Designing an antibody against CheW

Our target is CheW, a bacterial protein that couples chemotaxis receptors to their kinase.

The target sequence: MSTASLPLPEFVDDEQRQYLTFRVGRDLFGVATRYVREILEFHAITQVPMMPPLVRGVINLRGAVVPIIDLAERFGLGSTELGPRTCIVIVELQDADEAQLMGALVDAVTAVAEIEPRALRQAPAFGSRVPPEYIEDLARVDERFLTLLRMEQVLNVDQIAALAGQRNTPRLSLV

The starting antibody Fv, numbered sequentially along each chain: VH: QVQLLESGAELARPGASVKLSCKASGYTFTGYWMQWVRQRPGQGLEWIGAIDPGNGDTRYSQKFKGKATLTADTSSSTASMQLSSLASEDSAVYYCARLSLDDSYWGQGTSVTVSS VL: DIQMTQSPSSLSASLGGKVTITCKANQDINEYLAWYQHKPGKGPRLLIYYASDLASGISSRFSGSGSGRDYSFSISNLEPEDAATYYCLQSLTWPLTFGGGTKLEIK

Predicted starting complex, target first:
């Protein structure tokens, strides 16, 4: 199985305030661009039998098996409905000094935003639809609120593997 | 359209308990905290507490810890508040509300009257 | 807990006039302040959120401003329907806290 790679937006190397923004349901989310390796147009993915709904499957990315996590399912917002703008955001995470690739299935990638530190806000008590452990900060961009994610928490490899084990399914492994 | 339908008026004796319910429709119930607010006669609004129906997490005003217990039933999209050890000062109108940053939806209120 | 001090507690004004209500927090609340209108027999109605943003469907006669700990709310060109009790609410942290309310009467 293969998927088409979309070009990454141009990053400004000397600014560490850049975020890739994307939509899950009706809400906007962001991830620091330093984590983003690649954005893939959604095509077919290899389903893994008996996995929880949040694990939509795996892809072969240049020889590596990369698990694809449905962020809507991760946030308790239902399942992502596949559409023409559905994307997979490939991120690189650290696990015991090794880089690991994970895919996040999202409804659409929207932009790269540069966010000044003074625009960052602690999330309001009730205004978040994701667990606080997933939230780095909130920001206001173009009169919309953007939830900035802690991707290591959202795509926690050990936690996702434990959920797969609970369902007596084939072991999820990263290559 | 979002709608919050509260249970009917309650008449209770001191020391009793009542359970108020709030049935939500028109949105994803587990996606938002459900808040509870009361207004005693001639008084301002008081925040009681909130529940996240997605994971069962609860928050309470200190004044209402031990008085109010919040639960949510995702299969019926119903949030509930149990008020225990009722006293005359618990006589009030009780609202459920879905509050978010840029909108709010409120029930019409449930009157609770505590009298001997 | 964050305390909200709202003033005045009551207010009387003439049709077509302007009124201003204030809320002061005992710590910074990062503009997570809303203004609500409450009339007897109905649930409260959101007017202003994030200190200054007008809620959907709300007249621009209502306005809000402020930052940090100090917030103001104004109604211009007063109409008979503006008679109500108004509350600020902070939402930065749990527990959420209302101001004491301001009862507005229109002469």
């Amino acid at each position: 199985m293969s998927t088409a790679s979309l070009p990454l937006p141009e990053f400004v190397d000397d600014e560490q305030r850049q975020y890739l923004t994307f939509r899950v349901g009706r809400d906007l989310f962001g991830v620091a661009t330093r984590y983003v390796r690649e954005i893939l147009e959604f095509h077919a993915i290899t389903q893994v039998p008996m996995m929880p709904p949040l694990v939509r499957g795996v892809i072969n990315l240049r020889g590596a098996v990369v698990p694809i996590i449905d962020l809507a399912e991760r946030f308790g917002l239902g399942s992502t409905e596949l559409g023409p703008r559905t994307c997979i955001v490939i991120v690189e995470l650290q696990d015991a000094d090794e880089a690991q690739l994970m895919g996040a299935l999202v409804d659409a990638v929207t932009a790269v935003a540069e966010i000044e530190p003074r625009a960052l806000r602690q999330a309001p008590a009730f205004g978040s639809r994701v667990p606080p452990e997933y939230i780095e900060d909130l920001a206001r961009v173009d009169e919309r609120f953007l939830t900035l994610l802690r991707m290591e928490q959202v795509l926690n490899v050990d936690q996702i593997a434990a959920l797969a084990g609970q369902r007596n399914t084939p072991r999820l492994s990263l290559v | 359209q979002v709608q919050l339908l509260e249970s009917g008026a309650e008449l209770a004796r001191p020391g009793a308990s009542v359970k108020l319910s709030c049935k939500a429709s028109g949105y994803t119930f587990t996606g938002y905290w459900m808040q509870w607010v009361r207004q005693r006669p001639g008084q301002g609004l008081e925040w009681i507490g909130a529940i996240d129906p997605g994971n069962g997490d609860t928050r309470y005003s200190q004044k209402f810890k031990g008085k109010a217990t919040l639960t949510a039933d995702t299969s019926s999209s119903t949030a509930s508040m149990q008020l225990s050890s009722l006293a005359s000062e618990d006589s009030a109108v009780y609202y459920c509300a879905r509050l978010s940053l840029d909108d709010s939806y409120w029930g019409q209120g449930t009157s609770v009257t505590v009298s001997s | 807990d964050i305390q909200m001090t709202q003033s005045p507690s009551s207010l009387s004004a003439s049709l077509g006039g302007k009124v201003t209500i204030t809320c002061k927090a005992n710590q910074d609340i990062n503009e997570y302040l809303a203004w609500y209108q409450h009339k007897p027999g109905k649930g409260p109605r959101l007017l202003i959120y994030y200190a200054s943003d007008l809620a959907s469907g709300i007249s621009s006669r209502f306005s809000g401003s402020g930052s940090g700990r100090d917030y103001s709310f104004s109604i211009s060109n007063l109409e008979p329907e503006d008679a109500a009790t108004y509350y600020c609410l902070q939402s930065l942290t749990w527990p959420l806290t209302f101001g004491g309310g301001t009862k507005l009467e229109i002469k």

The site centers on the target loop from R121 to R129, flanked by short helices and the strand residues L138, R140 and F145. At the start, heavy-chain W33 and L99 and light-chain S91, W94 and L96 surround target F126, while light-chain D53 pairs with target R140. All structures and binding effects here are computed, not measured. Each mutant is built on the current lead and compared with it.

We begin with heavy-chain L99D and light-chain L92R, and predicted binding is greatly reduced. The leucines lay against target F126 and Q122, respectively, and the mutant has no reliable pose. Burying a charge beside a phenyl ring is a plausible cost, though either mutation could be responsible.

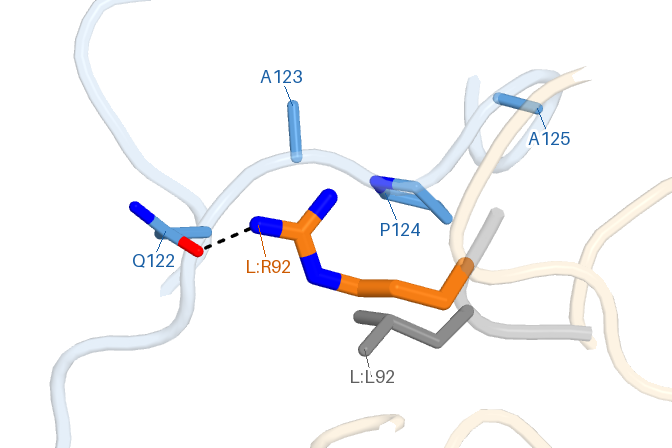
Light-chain L92R near target Q122 to A125, with the old side chain gray, the new one orange and target residues blue. Dashes in these pictures mark polar contacts in a single prediction; some don't hold up in repeat predictions, and the text doesn't count them.

Next comes light-chain Y49D/L96Y, which the calculation strongly disfavors. Framework residue Y49 had no stable contact, while L96, in CDR-L3, touched target F126. A tyrosine might crowd that ring, but without a dependable pose this is conjecture.

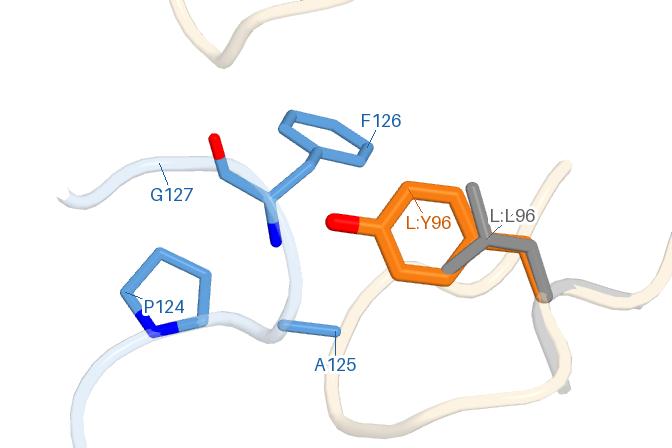
Light-chain L96Y overlaid on the earlier pose, near target P124 to G127.

Heavy-chain L101A with light-chain Y32D/T93F is far inferior by the score. Heavy-chain L101 rested on target F145, light-chain Y32 covered target R121, Q122 and P124, and light-chain T93 only grazed the loop. No convincing complex forms, perhaps because so much contact surface goes at once.

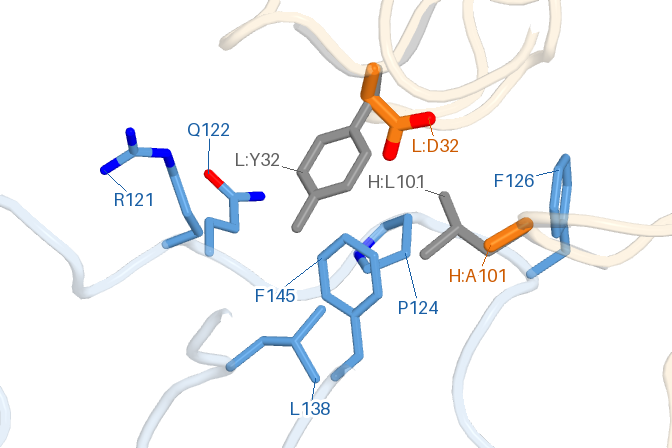
Light-chain Y32D and heavy-chain L101A overlaid on the earlier pose, with target R121, Q122, P124 and F145.

With heavy-chain L99F and light-chain N30D, the modelled interface improves. The new CDR-H3 phenylalanine meets target F126 as the leucine did, and the aspartate gives up a faint contact with target Q122. Ring-against-ring packing is a likely benefit, although the mutations are not separated. This becomes the current lead.

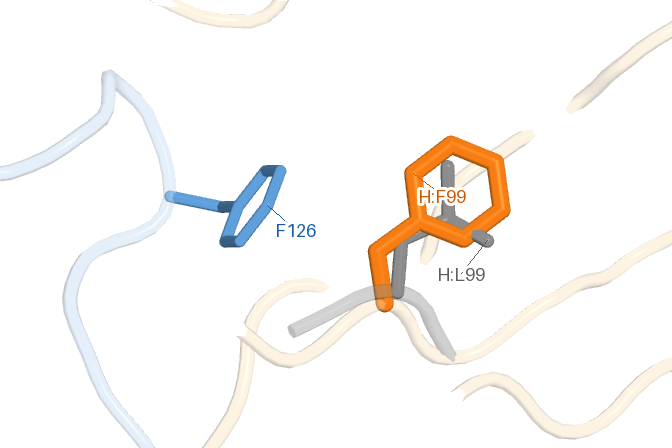
Heavy-chain L99F beside target F126.

Heavy-chain F99W with light-chain A51T/L92D is predicted to be severely damaging, and its placement is uncertain. Tryptophan may be too bulky beside target F126, and aspartate replaces the leucine that lay on target Q122. Light-chain A51 had no regular contact. We keep the current lead.

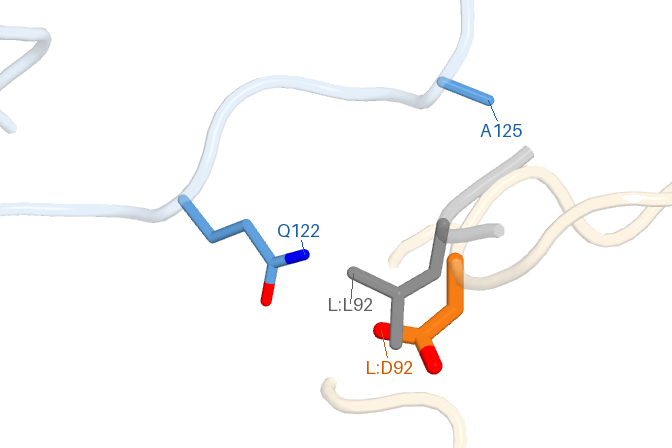
Light-chain L92D overlaid on the earlier pose, near target Q122 and A125.

For light-chain Y50K/D53N/L92R, predicted binding is sharply reduced. In CDR-L2, Y50 leaned on target R140 and F145, and D53 formed the salt bridge to that arginine. No pose is trustworthy, but removing an acid and adding positive charges seems ill suited to an arginine-bearing surface.

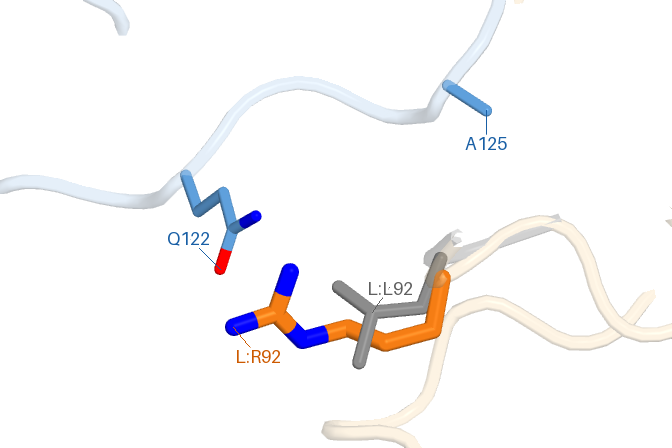
Light-chain L92R overlaid on the earlier pose, near target Q122 and A125.

Light-chain Y32P/L92V is disfavored by the calculation. Proline still touches target Q122 and P124 but cannot donate the tyrosine's hydrogen bond to the Q122 backbone, which light-chain Y50 now engages. Valine only brushes the loop, without the leucine's backbone bond to target A125. Heavy-chain D102 and D103 also lose salt bridges to target R26. A looser grip on the loop may explain the decline.

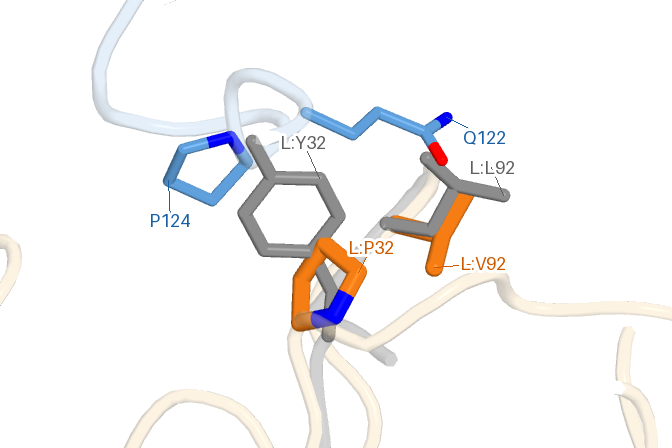
Light-chain Y32P/L92V beside target Q122 and P124.

Now light-chain Y32N/T93K, which is superior by the score. Asparagine sheds the tyrosine's packing but keeps the hydrogen bond to the target Q122 backbone, and light-chain D30 adds its own. The lysine hardly reaches target A125, while heavy-chain L101 gains target S128 and L138. The target R26 bridges vanish here too, so they appear dispensable. A smaller donor may let the loop settle closer. Both mutations carry forward.

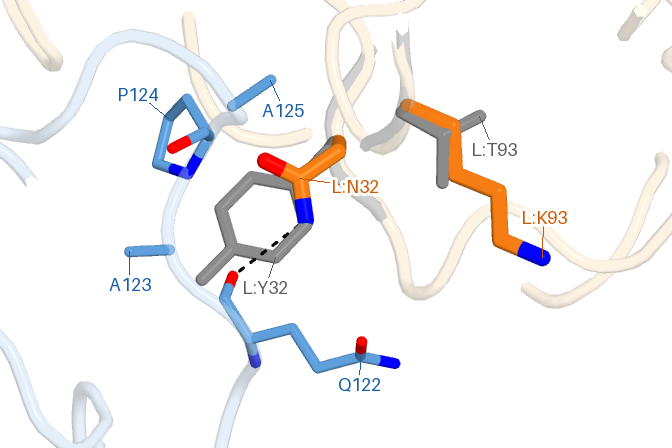
Light-chain Y32N/T93K beside target Q122 to A125.

When we combine heavy-chain W33Y and light-chain W94L, the modelled interface deteriorates badly. Both tryptophans bordered target F126, and the light-chain one also covered target A125. Smaller side chains may leave that enclosure open, though there is no reliable pose to inspect.

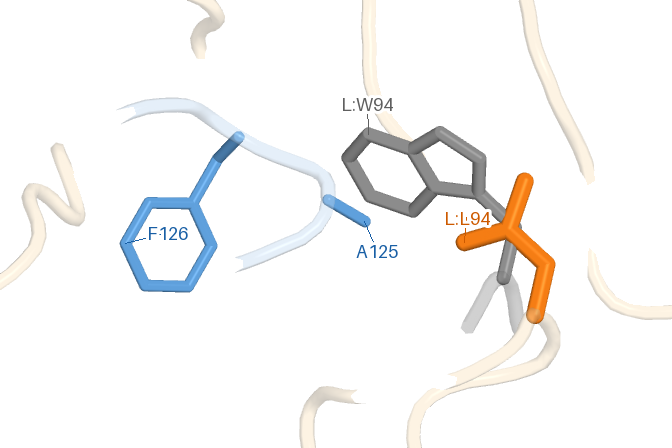
Light-chain W94L overlaid on the earlier pose, near target A125 and F126.

Heavy-chain W33F/L101T with light-chain D30L is also strongly disfavored. Phenylalanine retains target F126, and the new leucine trades a backbone hydrogen bond for packing on target Q122. Threonine hydrogen-bonds to target S128 but loses target P124, L138 and F145. Abandoning that hydrophobic patch is probably the main cost.

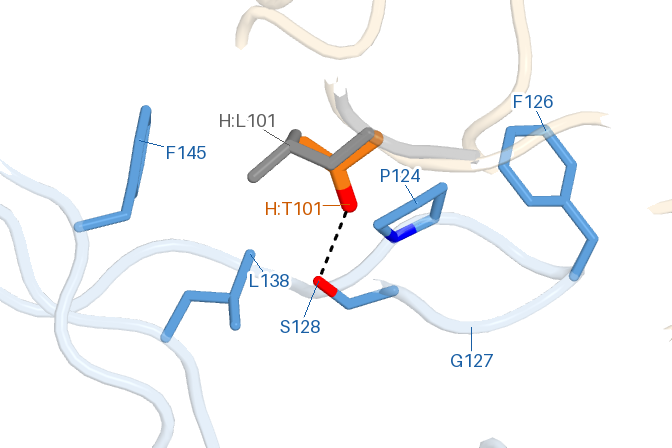
Heavy-chain L101T among target P124, S128, L138 and F145.

Heavy-chain W33K/D102Q leaves predicted binding much reduced, with no credible pose. It puts a charge where tryptophan met target F126 and removes the acid paired with target R129. Either could matter, and the current lead stays.

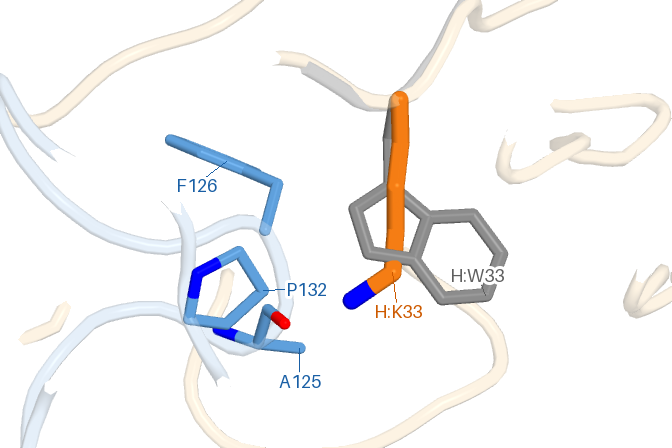
Heavy-chain W33K overlaid on the earlier pose, near target A125, F126 and P132.

Heavy-chain Y32P with light-chain K93E is predicted to be advantageous. The CDR-H1 proline gives up hydrogen bonds to the backbone of target F75 and R129, and the glutamate remains marginal at target A125. Light-chain N32 gains target P124, but heavy-chain W33 leaves target F126 and heavy-chain R98 approaches the like-charged target R129. These contacts do not explain the gain. This is now the current lead.

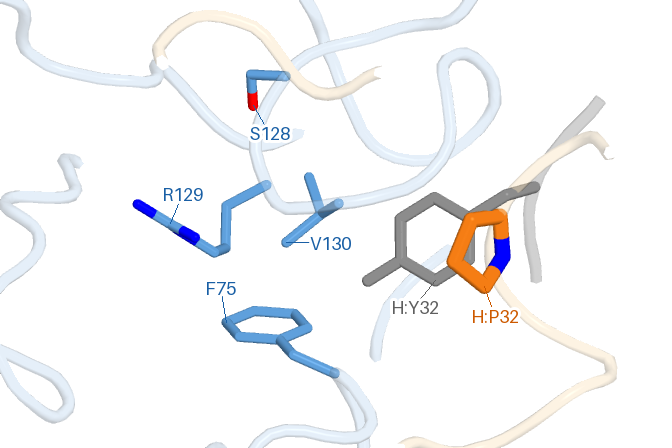
Heavy-chain Y32P near target F75 and S128 to V130.

With heavy-chain G54R and light-chain D30Y/E93K, predicted binding is improved. Glycine made no lasting contact, whereas arginine reaches from CDR-H2 to lie on target P131, form a salt bridge with E133 and hydrogen-bond to Y134. The new tyrosine swaps a backbone bond for packing on target Q122, and the restored lysine stays peripheral. The arginine's added foothold looks the likeliest cause, and all three mutations carry forward.

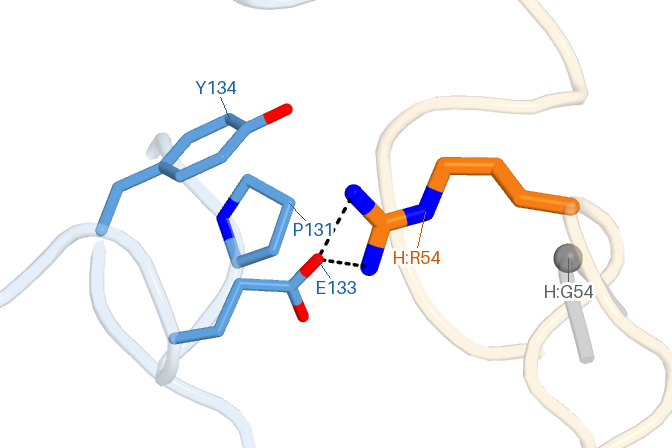
Heavy-chain G54R with target P131, E133 and Y134.

Heavy-chain R54Y/R98I is far inferior by the score. Tyrosine loses the arginine's hold on the target helix and merely skims target G76. The pose shifts, and heavy-chain T28 loses that same glycine. Isoleucine removes the like-charge pairing with target R129, but any relief seems outweighed.

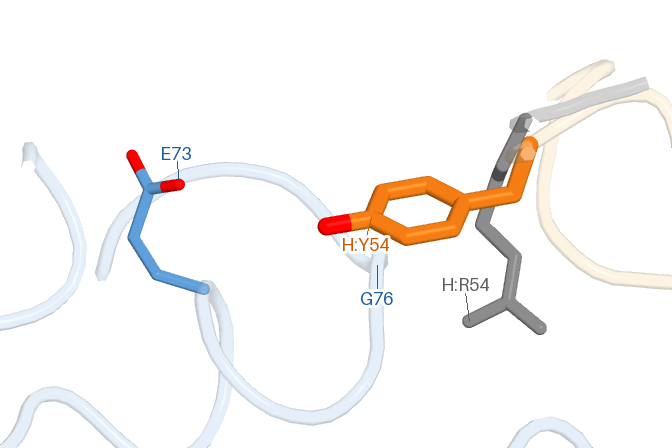
Heavy-chain R54Y near target E73 and G76.

Heavy-chain R54Y with light-chain S91D/L92F is predicted to be highly damaging, and yields no dependable pose. The partner of target E133 is gone again, an acid replaces the serine beside target F126, and a bulkier ring replaces the leucine on target Q122. Each is a plausible liability.

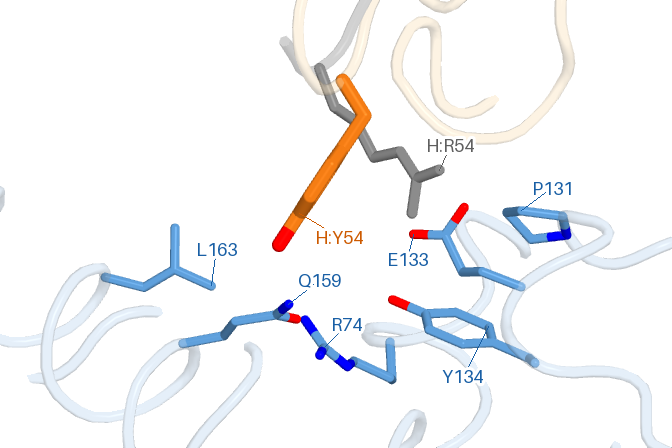
Heavy-chain R54Y overlaid on the earlier pose, near target P131, E133 and Y134.

The best design overall therefore carries heavy-chain Y32P/G54R/L99F and light-chain N30Y/Y32N/T93K. Its interface is confidently modelled, and its predicted binding is greatly improved over the start.

Its sequence: VH: QVQLLESGAELARPGASVKLSCKASGYTFTGPWMQWVRQRPGQGLEWIGAIDPRNGDTRYSQKFKGKATLTADTSSSTASMQLSSLASEDSAVYYCARFSLDDSYWGQGTSVTVSS VL: DIQMTQSPSSLSASLGGKVTITCKANQDIYENLAWYQHKPGKGPRLLIYYASDLASGISSRFSGSGSGRDYSFSISNLEPEDAATYYCLQSLKWPLTFGGGTKLEIK

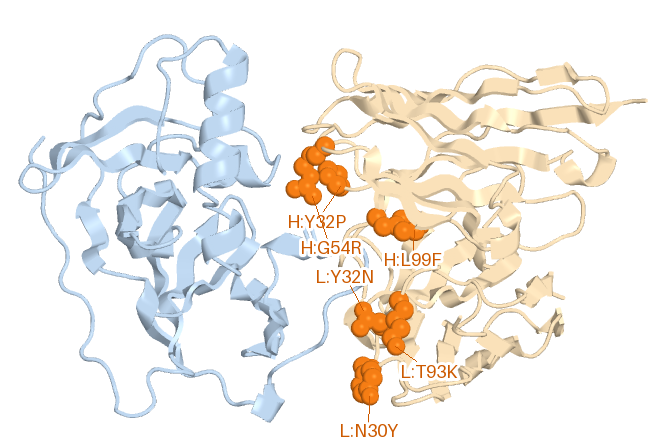
The final complex, with the target pale blue, the binder pale orange and side chains that differ from the start as orange spheres.

So what does CheW want? Remembering that these mutations came in groups, the predictions favor an aromatic and hydrophobic enclosure for target F126, built from heavy-chain F99 and light-chain W94 and L96, with heavy-chain L101 on target P124, L138 and F145. Along the target loop, they favor a hydrogen-bond donor at light-chain 32 for the Q122 backbone, leucine at light-chain 92, and the small light-chain S91 bonding to the A125 backbone. At the rim, they favor complementary charges: heavy-chain R54 for target E133, heavy-chain D103 for target R129 and light-chain D53 for target R140, with light-chain Y50 alongside on target R121 and F145.

They argue against placing charges beside target F126, shrinking heavy-chain L101, replacing the tryptophans at heavy-chain 33 and light-chain 94, or giving up the arginine that reaches target E133.